Interviewer: What is the starting design, and how does it sit on its target?

Designer: It is an antibody Fv against the bacterial small ribosomal subunit protein uS5. Every structure and outcome here is a computed prediction, with no laboratory measurement behind it.

Interviewer: Here is the target sequence: MNQRNRGARSRRDRDERPRSEFDQKTLQVRRVTRVTSGGKRFNISIVLAIGNHRGSVGIGTGKGLDTALALDKALKSAKKNLLLIPVTKTMSIPHRVESKYGSAEVLIMPAPRRGNIAGSAMRSIFNLAGLKDINSKILSGSKNKLNIARATIEALRKLKPVKK

And the starting Fv, numbered sequentially along each chain: VH: EVQLVQSGGGLVKPGGSLRLSCAASGITISDYFMSWVRQAPGKGLEWVSVIYINGNTYYADSVKGRFTISRDNSKNTLYLQMNSLRAEDTAVYYCARHYFGGGGGMRMDYWGQGTLVTVSS VL: DIQMTQSPSSLSASVGDRVTITCRASQSILLDLNWYQQKPGKAPKLLIYAAKHLQSGVPSRFSGSGSETEFTLTISSLHPDDFATYYCQQSDINSPYTFGQGTKVEIK

This is the structural model for those sequences.
Amino acid sequence: MNQRNRGARSRRDRDERPRSEFDQKTLQVRRVTRVTSGGKRFNISIVLAIGNHRGSVGIGTGKGLDTALALDKALKSAKKNLLLIPVTKTMSIPHRVESKYGSAEVLIMPAPRRGNIAGSAMRSIFNLAGLKDINSKILSGSKNKLNIARATIEALRKLKPVKK
Amino acid sequence: EVQLVQSGGGLVKPGGSLRLSCAASGITISDYFMSWVRQAPGKGLEWVSVIYINGNTYYADSVKGRFTISRDNSKNTLYLQMNSLRAEDTAVYYCARHYFGGGGGMRMDYWGQGTLVTVSS
Amino acid sequence: DIQMTQSPSSLSASVGDRVTITCRASQSILLDLNWYQQKPGKAPKLLIYAAKHLQSGVPSRFSGSGSETEFTLTISSLHPDDFATYYCQQSDINSPYTFGQGTKVEIK
Repeated sequence: MNQRNRGARSRRDRDERPRSEFDQKTLQVRRVTRVTSGGKRFNISIVLAIGNHRGSVGIGTGKGLDTALALDKALKSAKKNLLLIPVTKTMSIPHRVESKYGSAEVLIMPAPRRGNIAGSAMRSIFNLAGLKDINSKILSGSKNKLNIARATIEALRKLKPVKK
Repeated sequence: EVQLVQSGGGLVKPGGSLRLSCAASGITISDYFMSWVRQAPGKGLEWVSVIYINGNTYYADSVKGRFTISRDNSKNTLYLQMNSLRAEDTAVYYCARHYFGGGGGMRMDYWGQGTLVTVSS
Repeated sequence: DIQMTQSPSSLSASVGDRVTITCRASQSILLDLNWYQQKPGKAPKLLIYAAKHLQSGVPSRFSGSGSETEFTLTISSLHPDDFATYYCQQSDINSPYTFGQGTKVEIK
């Protein structure tokens, strides 16, 4: 095909849908009561996980009068604290890590050829990050999804690239 | 412009094999989740398989162990290898690109034209 | 697996009518619900994603609502181009994607 048209198509092929776009999973939705001059009203509170399936993941929260507003705020919150994970060539992690956040404590380690083994909040984070072959445990009795999600991020933040 | 051009369908006897192809242009398929979705004559849509950006693959229970999704990134082409075919696999097979931009989560926004597979004696 | 049940399975309507199609999930999928339109002999076309977001190029007479287990697609004033089959589809990251059985909208 003629170079100018074909070259432009090829470059557009490589450039379409840049890396800055994020998939998302709502980890928690709650109604939060507030009192106004007109009586009781409800805000929506959202815990959101985002990721690009290419090693980046983030957690955010947001509140709003409706779901769309709360999601928008949660998305902005998550983007402020994106984590780039130093993934291995196989999209796993290089070593064992653990961390706490509030009452939540988590352990994360490689699990070659075993897929992702995790509770639902941690599993969502690993999948959004594009991670493969991760074993994990919640070491605490906490059921707080936000704290579990943040403990997961803090543990993943401790990962160091593989030395040669 | 994004295009998904399918090929490889046809008539096959029960127990036979076919490989479907879905050649993409306007996108790099390894940047997206890619799925196969089928539709039996007069029936609804049934998701068949997906390949993730990271290369993980998942299958509907009805095809596990018989079908294999794969891609060749150098040819920018998605494949569905179908083995041990049965009459109930007769359908139009679509490939589809998943997109997740704009804050809305995963959805199939581009589809191939469909390829008929007929499994009959 | 998450089952998706559409209602009705078919309906007849006239140009200008308001049409409502319901989709129910067997468990909460929060907002992870897409709607597709399919005309005979054609591939499906994405209409709505994340329960209520209109896909680029889709007319504003289409709208979506709902969350968790119950979702609705509404066509505010039916056009001749809208006679088609409509499918809902769940897109929860942790489960296989599943479609509803479809709702055929026919001319009265």

Which parts meet?

Designer: Heavy-chain F33, I53 and F100 gather around target H53, and heavy-chain D31 forms a salt bridge with target R54. Light-chain D32 and D92 both pair with target K25, while light-chain L30 and L31 lie against a strand and a helix. Each variant is compared with the parent sequence, meaning the best design so far.

Interviewer: What does light-chain K52Q, in CDR-L2, do?

Designer: It is predicted to bind better. Lysine and glutamine both only graze target A68, so the local contacts don't explain the gain. Elsewhere, the backbone of heavy-chain G102 picks up a hydrogen bond to target E21. The edit enters the parent sequence.

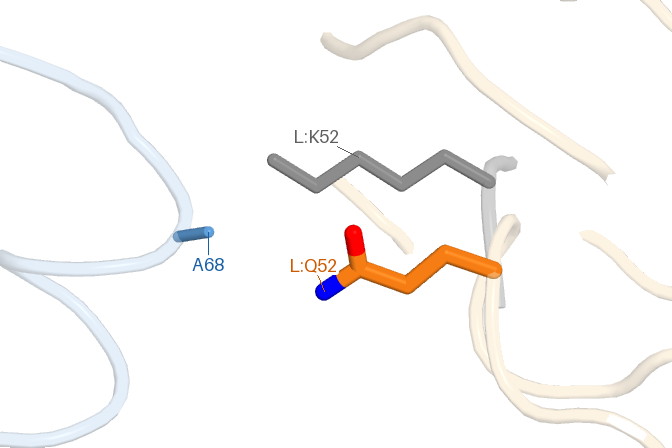
Light-chain K52Q beside target A68, with the old side chain in gray, the new one in orange and target residues in blue. Dashes in these pictures mark polar contacts in a single prediction; the description keeps to bonds found in a majority of the models.

Interviewer: And light-chain L30R, in CDR-L1?

Designer: Predicted binding is greatly reduced. The leucine rests on target T26, V29 and T67, whereas the arginine loses that packing and sits near the positive target K145. Light-chain L31 also leaves target L71, and heavy-chain D31 loses its backbone hydrogen bond to target R54. The likely cost is giving up contacts with nothing in return. Leucine stays.

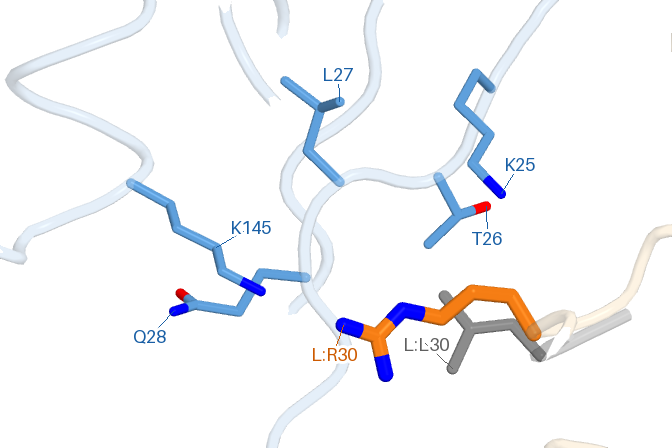
Light-chain L30R with target K25, T26, L27, Q28 and K145, the old binder overlaid on the new pose.

Interviewer: How does heavy-chain F33Y, in CDR-H1, fare?

Designer: It scores far below the parent sequence and is dropped. The ring still lies against target H53 and now hydrogen-bonds to it, and heavy-chain M106 joins the packing. The bond from heavy-chain G102 to target E21 disappears, but these contacts hardly account for so large a fall. An extra hydrogen bond does not guarantee a gain.

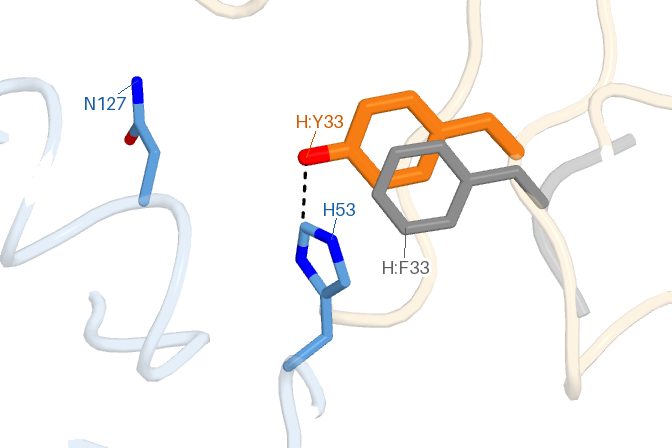
Heavy-chain F33Y with target H53 and N127.

Interviewer: What about heavy-chain I29F, Y52R and D109K together?

Designer: Predicted binding is improved, and all three are carried forward. None of the old residues touches the target steadily. F29 in CDR-H1 still doesn't, and R52 in CDR-H2 just brushes target N127. In CDR-H3, K109 forms a salt bridge with target E16, which heavy-chain Y110 now also packs against and hydrogen-bonds to. Reversing a charge to suit that glutamate is a plausible cause, but no variant separates the edits.

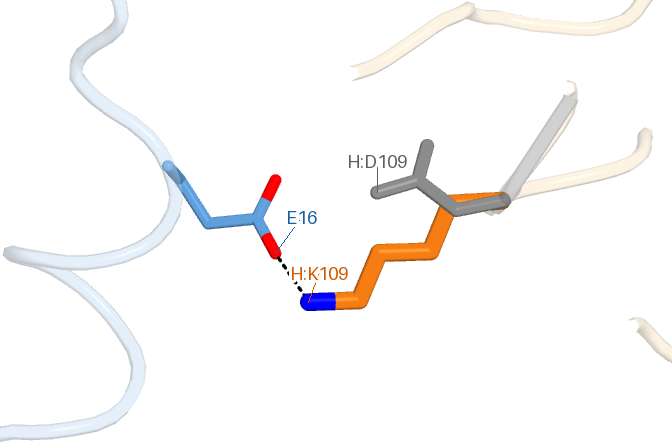
Heavy-chain D109K with target E16, the old binder overlaid on the new pose.

Interviewer: What happens with heavy-chain Y99R, in CDR-H3?

Designer: This variant is predicted to bind worse, so the parent sequence stands. The tyrosine lies on target E16 and hydrogen-bonds to the backbone of target D15. Arginine only skims target R14 and E21. Salt bridges from heavy-chain D31 to target R19 and heavy-chain R97 to target E16 are lost, as is the heavy-chain G102 bond. A flat ring may support this stretch better than a flexible charged chain.

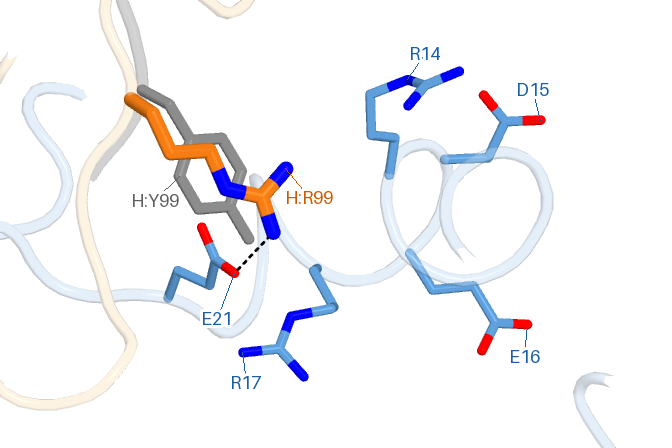
Heavy-chain Y99R with target R14, D15, E16, R17 and E21.

Interviewer: And light-chain L31M, in CDR-L1?

Designer: Predicted binding is essentially unchanged. Methionine covers the same helical residues as leucine, target T67 and L71, so either hydrophobic side chain seems to serve. The parent sequence keeps leucine.

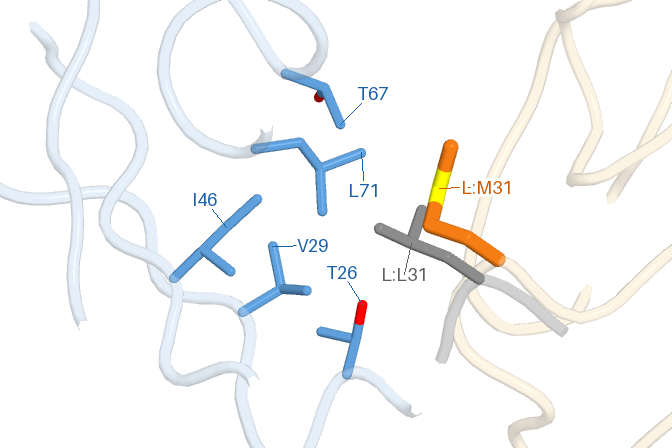
Light-chain L31M with target T26, V29, I46, T67 and L71.

Interviewer: What comes of heavy-chain Y99R and F100G with light-chain Q52L?

Designer: The combination is predicted to bind much worse and is set aside. R99 now forms salt bridges with target D15 and E21, and L52 settles onto target T67 and A68. But F100 in CDR-H3 spans target E21, F22, D23 and H53, and glycine has no side chain to fill that space. The pose shifts, gaining backbone hydrogen bonds while heavy-chain K109 and Y110 lose contacts with target E16. Removing both aromatic rings is probably costly, though the blame cannot be divided.

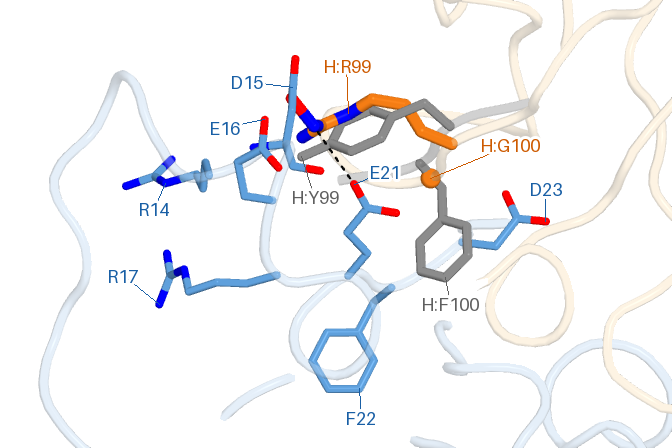
Heavy-chain F100G and Y99R with target R14, D15, E16, R17, E21, F22 and D23.

Interviewer: How about heavy-chain N56G and G104I with light-chain I93S?

Designer: Predicted binding is reduced, and none is kept. Glycine at 56 in CDR-H2 gives up the packing on target K132, and the smaller serine at 93 in CDR-L3 loosens the contact with target N127. I104 in CDR-H3 does reach target L71, but the pose moves, and heavy-chain K109 trades target E16 for D15. The new packing may not repay what is lost.

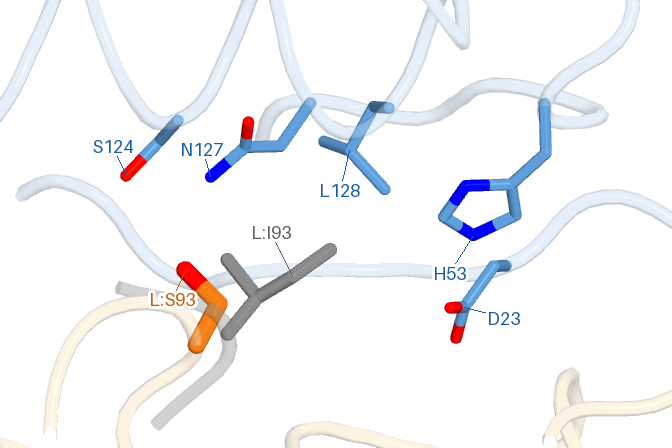
Light-chain I93S with target D23, H53, S124, N127 and L128.

Interviewer: What does heavy-chain Y32W, in CDR-H1, do?

Designer: It scores level with the parent sequence and is not adopted. Tyrosine leans on target P18, while tryptophan makes no lasting contact, which suggests that this packing contributes little by itself.

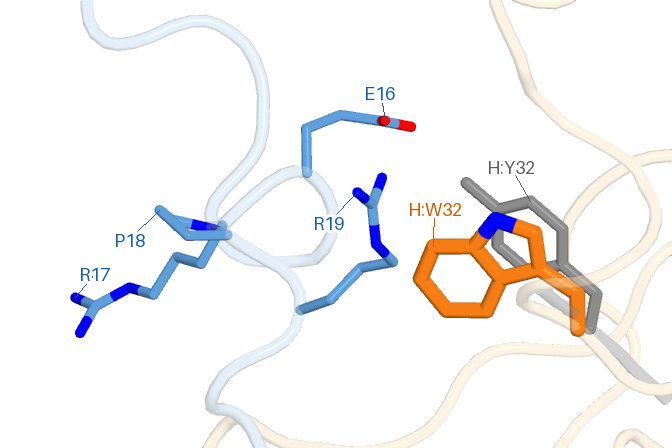
Heavy-chain Y32W with target E16, R17, P18 and R19.

Interviewer: And heavy-chain N54Q, in CDR-H2?

Designer: Predicted binding stays about the same. The longer amide hydrogen-bonds to the backbone of target H53 instead of G130, adds packing on target M91 and G130, and keeps its contacts with target K132. It looks like an even exchange, and asparagine remains.

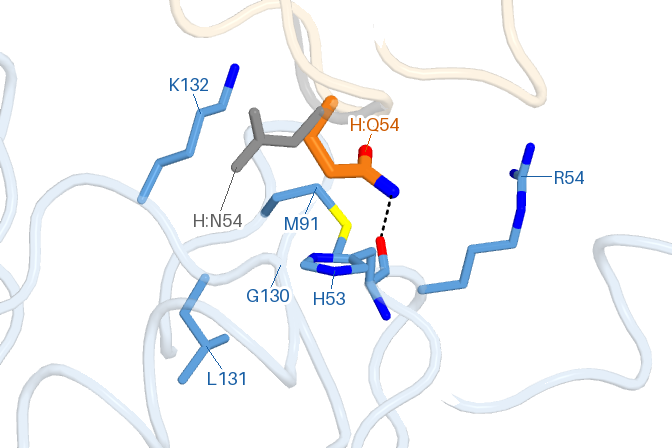
Heavy-chain N54Q with target H53, R54, M91, G130, L131 and K132.

Interviewer: What about heavy-chain Y32R and Y99P with light-chain D92L?

Designer: That variant scores far below the parent sequence and is discarded. No reliable pose emerges, so I can only describe what is removed: two rings that meet target D15, E16 and P18, and a CDR-L3 salt bridge to target K25. Proline also restricts the loop's backbone. Any of these could matter.

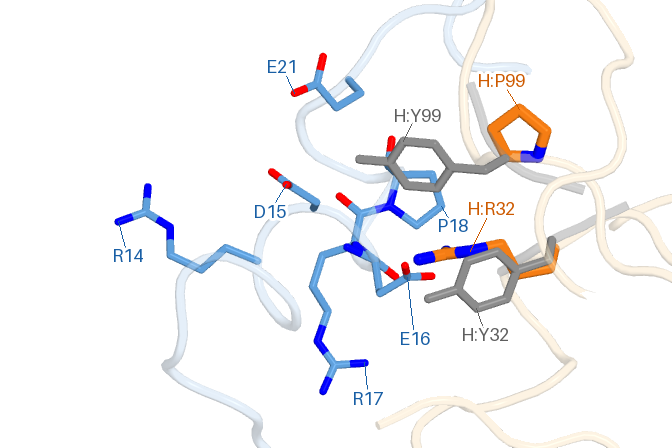
Heavy-chain Y99P and Y32R overlaid on the parent sequence's pose, with target R14, D15, E16, R17, P18 and E21.

Interviewer: How does heavy-chain Y99F fare?

Designer: Predicted binding is about unchanged, so tyrosine stays. Without the hydroxyl, the hydrogen bond to target D15 goes, and the ring rests on target R17 instead of E16. Set beside the arginine result, this suggests that the ring matters more than its hydroxyl.

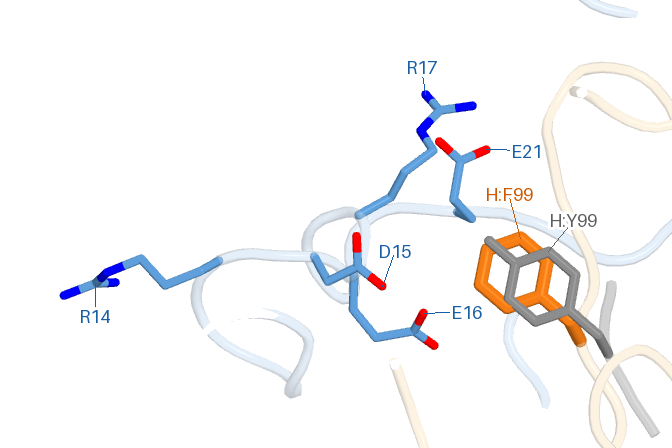
Heavy-chain Y99F with target R14, D15, E16, R17 and E21.

Interviewer: What does light-chain L30R do on the current parent sequence?

Designer: Here it is predicted to bind better, and it is carried forward. Leucine packs against target T26 and V29. This time arginine keeps the T26 contact and hydrogen-bonds to the backbone of target L27, although it is still near target K145. The parent sequence has gained heavy-chain I29F, Y52R and D109K since the earlier attempt, and these perhaps position the Fv so that arginine can engage the strand.

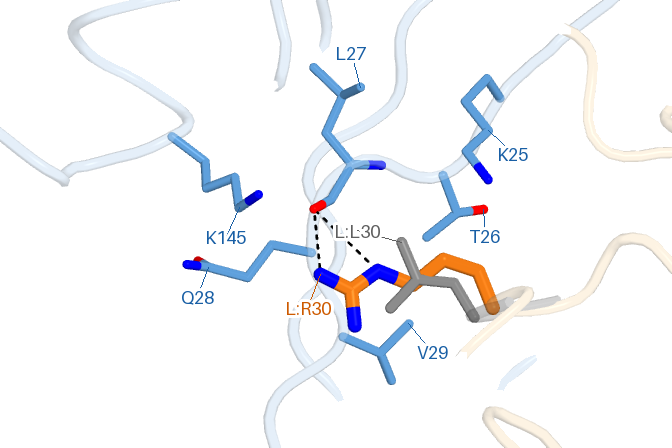
Light-chain L30R with target K25, T26, L27, Q28, V29 and K145.

Interviewer: And heavy-chain F33P with light-chain D92T and I93Y?

Designer: Predicted binding is sharply reduced, and the edits are left out. The Fv has no dependable placement. In the parent sequence, F33 and I93 both touch target H53, and D92 pairs with target K25. Disturbing both sites may be too much, but no single edit is isolated.

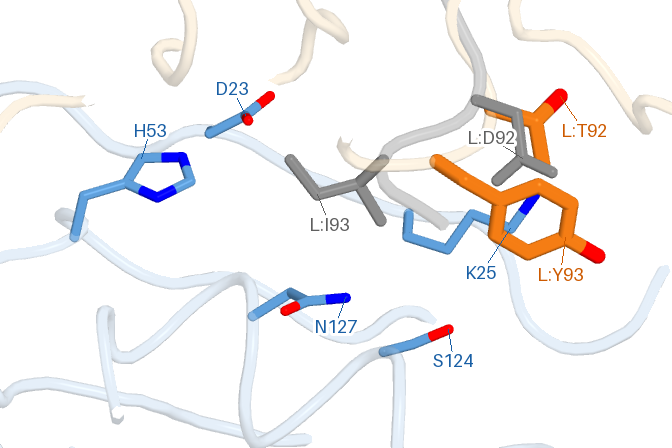
Light-chain I93Y and D92T overlaid on the parent sequence's pose, with target D23, K25, H53, S124 and N127.

Interviewer: What about heavy-chain D31E and G105S with light-chain D32A?

Designer: This variant is predicted to bind far worse and is not kept. Its pose is too uncertain to read. D31 in CDR-H1 bridges target R19 and R54, and glutamate keeps the charge but changes the reach. G105 in CDR-H3 sits close to target D23 and Q24, while alanine at 32 in CDR-L1 removes a salt bridge to target K25. That lost charge is one suspect among three.

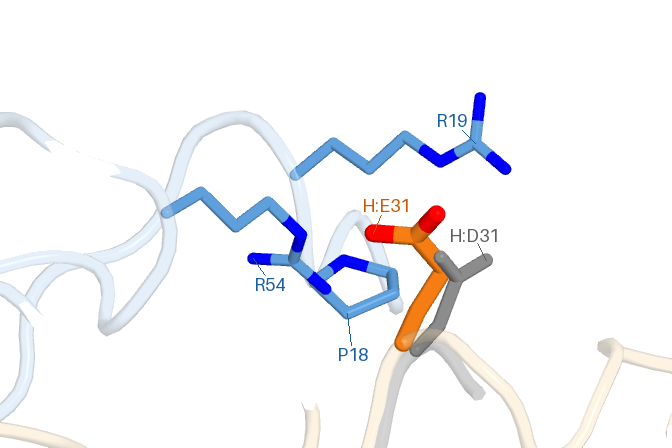
Heavy-chain D31E overlaid on the parent sequence's pose, with target P18, R19 and R54.

Interviewer: Which design is best overall?

Designer: The one with heavy-chain I29F, Y52R and D109K and light-chain L30R and K52Q. It is predicted to bind far better than the start, with a confidently modelled interface.

Its sequence is: VH: EVQLVQSGGGLVKPGGSLRLSCAASGITFSDYFMSWVRQAPGKGLEWVSVIRINGNTYYADSVKGRFTISRDNSKNTLYLQMNSLRAEDTAVYYCARHYFGGGGGMRMKYWGQGTLVTVSS VL: DIQMTQSPSSLSASVGDRVTITCRASQSIRLDLNWYQQKPGKAPKLLIYAAQHLQSGVPSRFSGSGSETEFTLTISSLHPDDFATYYCQQSDINSPYTFGQGTKVEIK

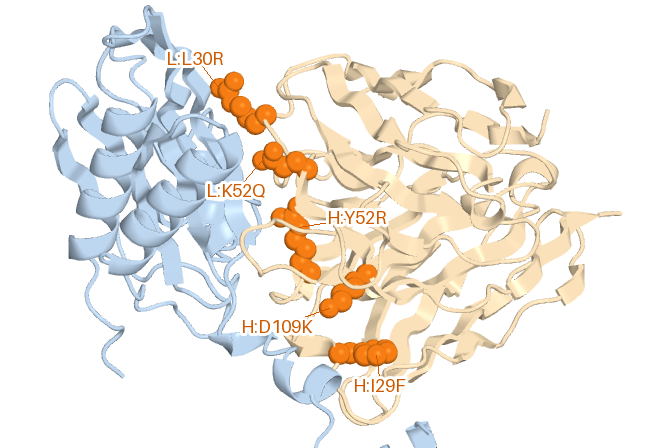
The whole final complex, with the target in pale blue, the binder in pale orange and side chains that differ from the start as orange spheres.

Interviewer: So what does this target want from a binder?

Designer: The predictions favor complementary charges: heavy-chain R97 and K109 at target E16, heavy-chain D31 between target R19 and R54, and light-chain D32 and D92 at target K25. They favor phenylalanines at heavy-chain 33 and 100 around target H53, and tyrosine or phenylalanine at heavy-chain 99. Light-chain 31 takes leucine or methionine, and heavy-chain 54 takes either amide. Arginine at light-chain 30 is favored only in the setting where it reaches the target strand's backbone.

The predictions disfavor tyrosine at heavy-chain 33 and arginine at heavy-chain 99. It also looks prudent to avoid shrinking heavy-chain F100 or light-chain I93, putting prolines at contact positions, or removing either aspartate facing target K25, although those warnings come only from combined edits.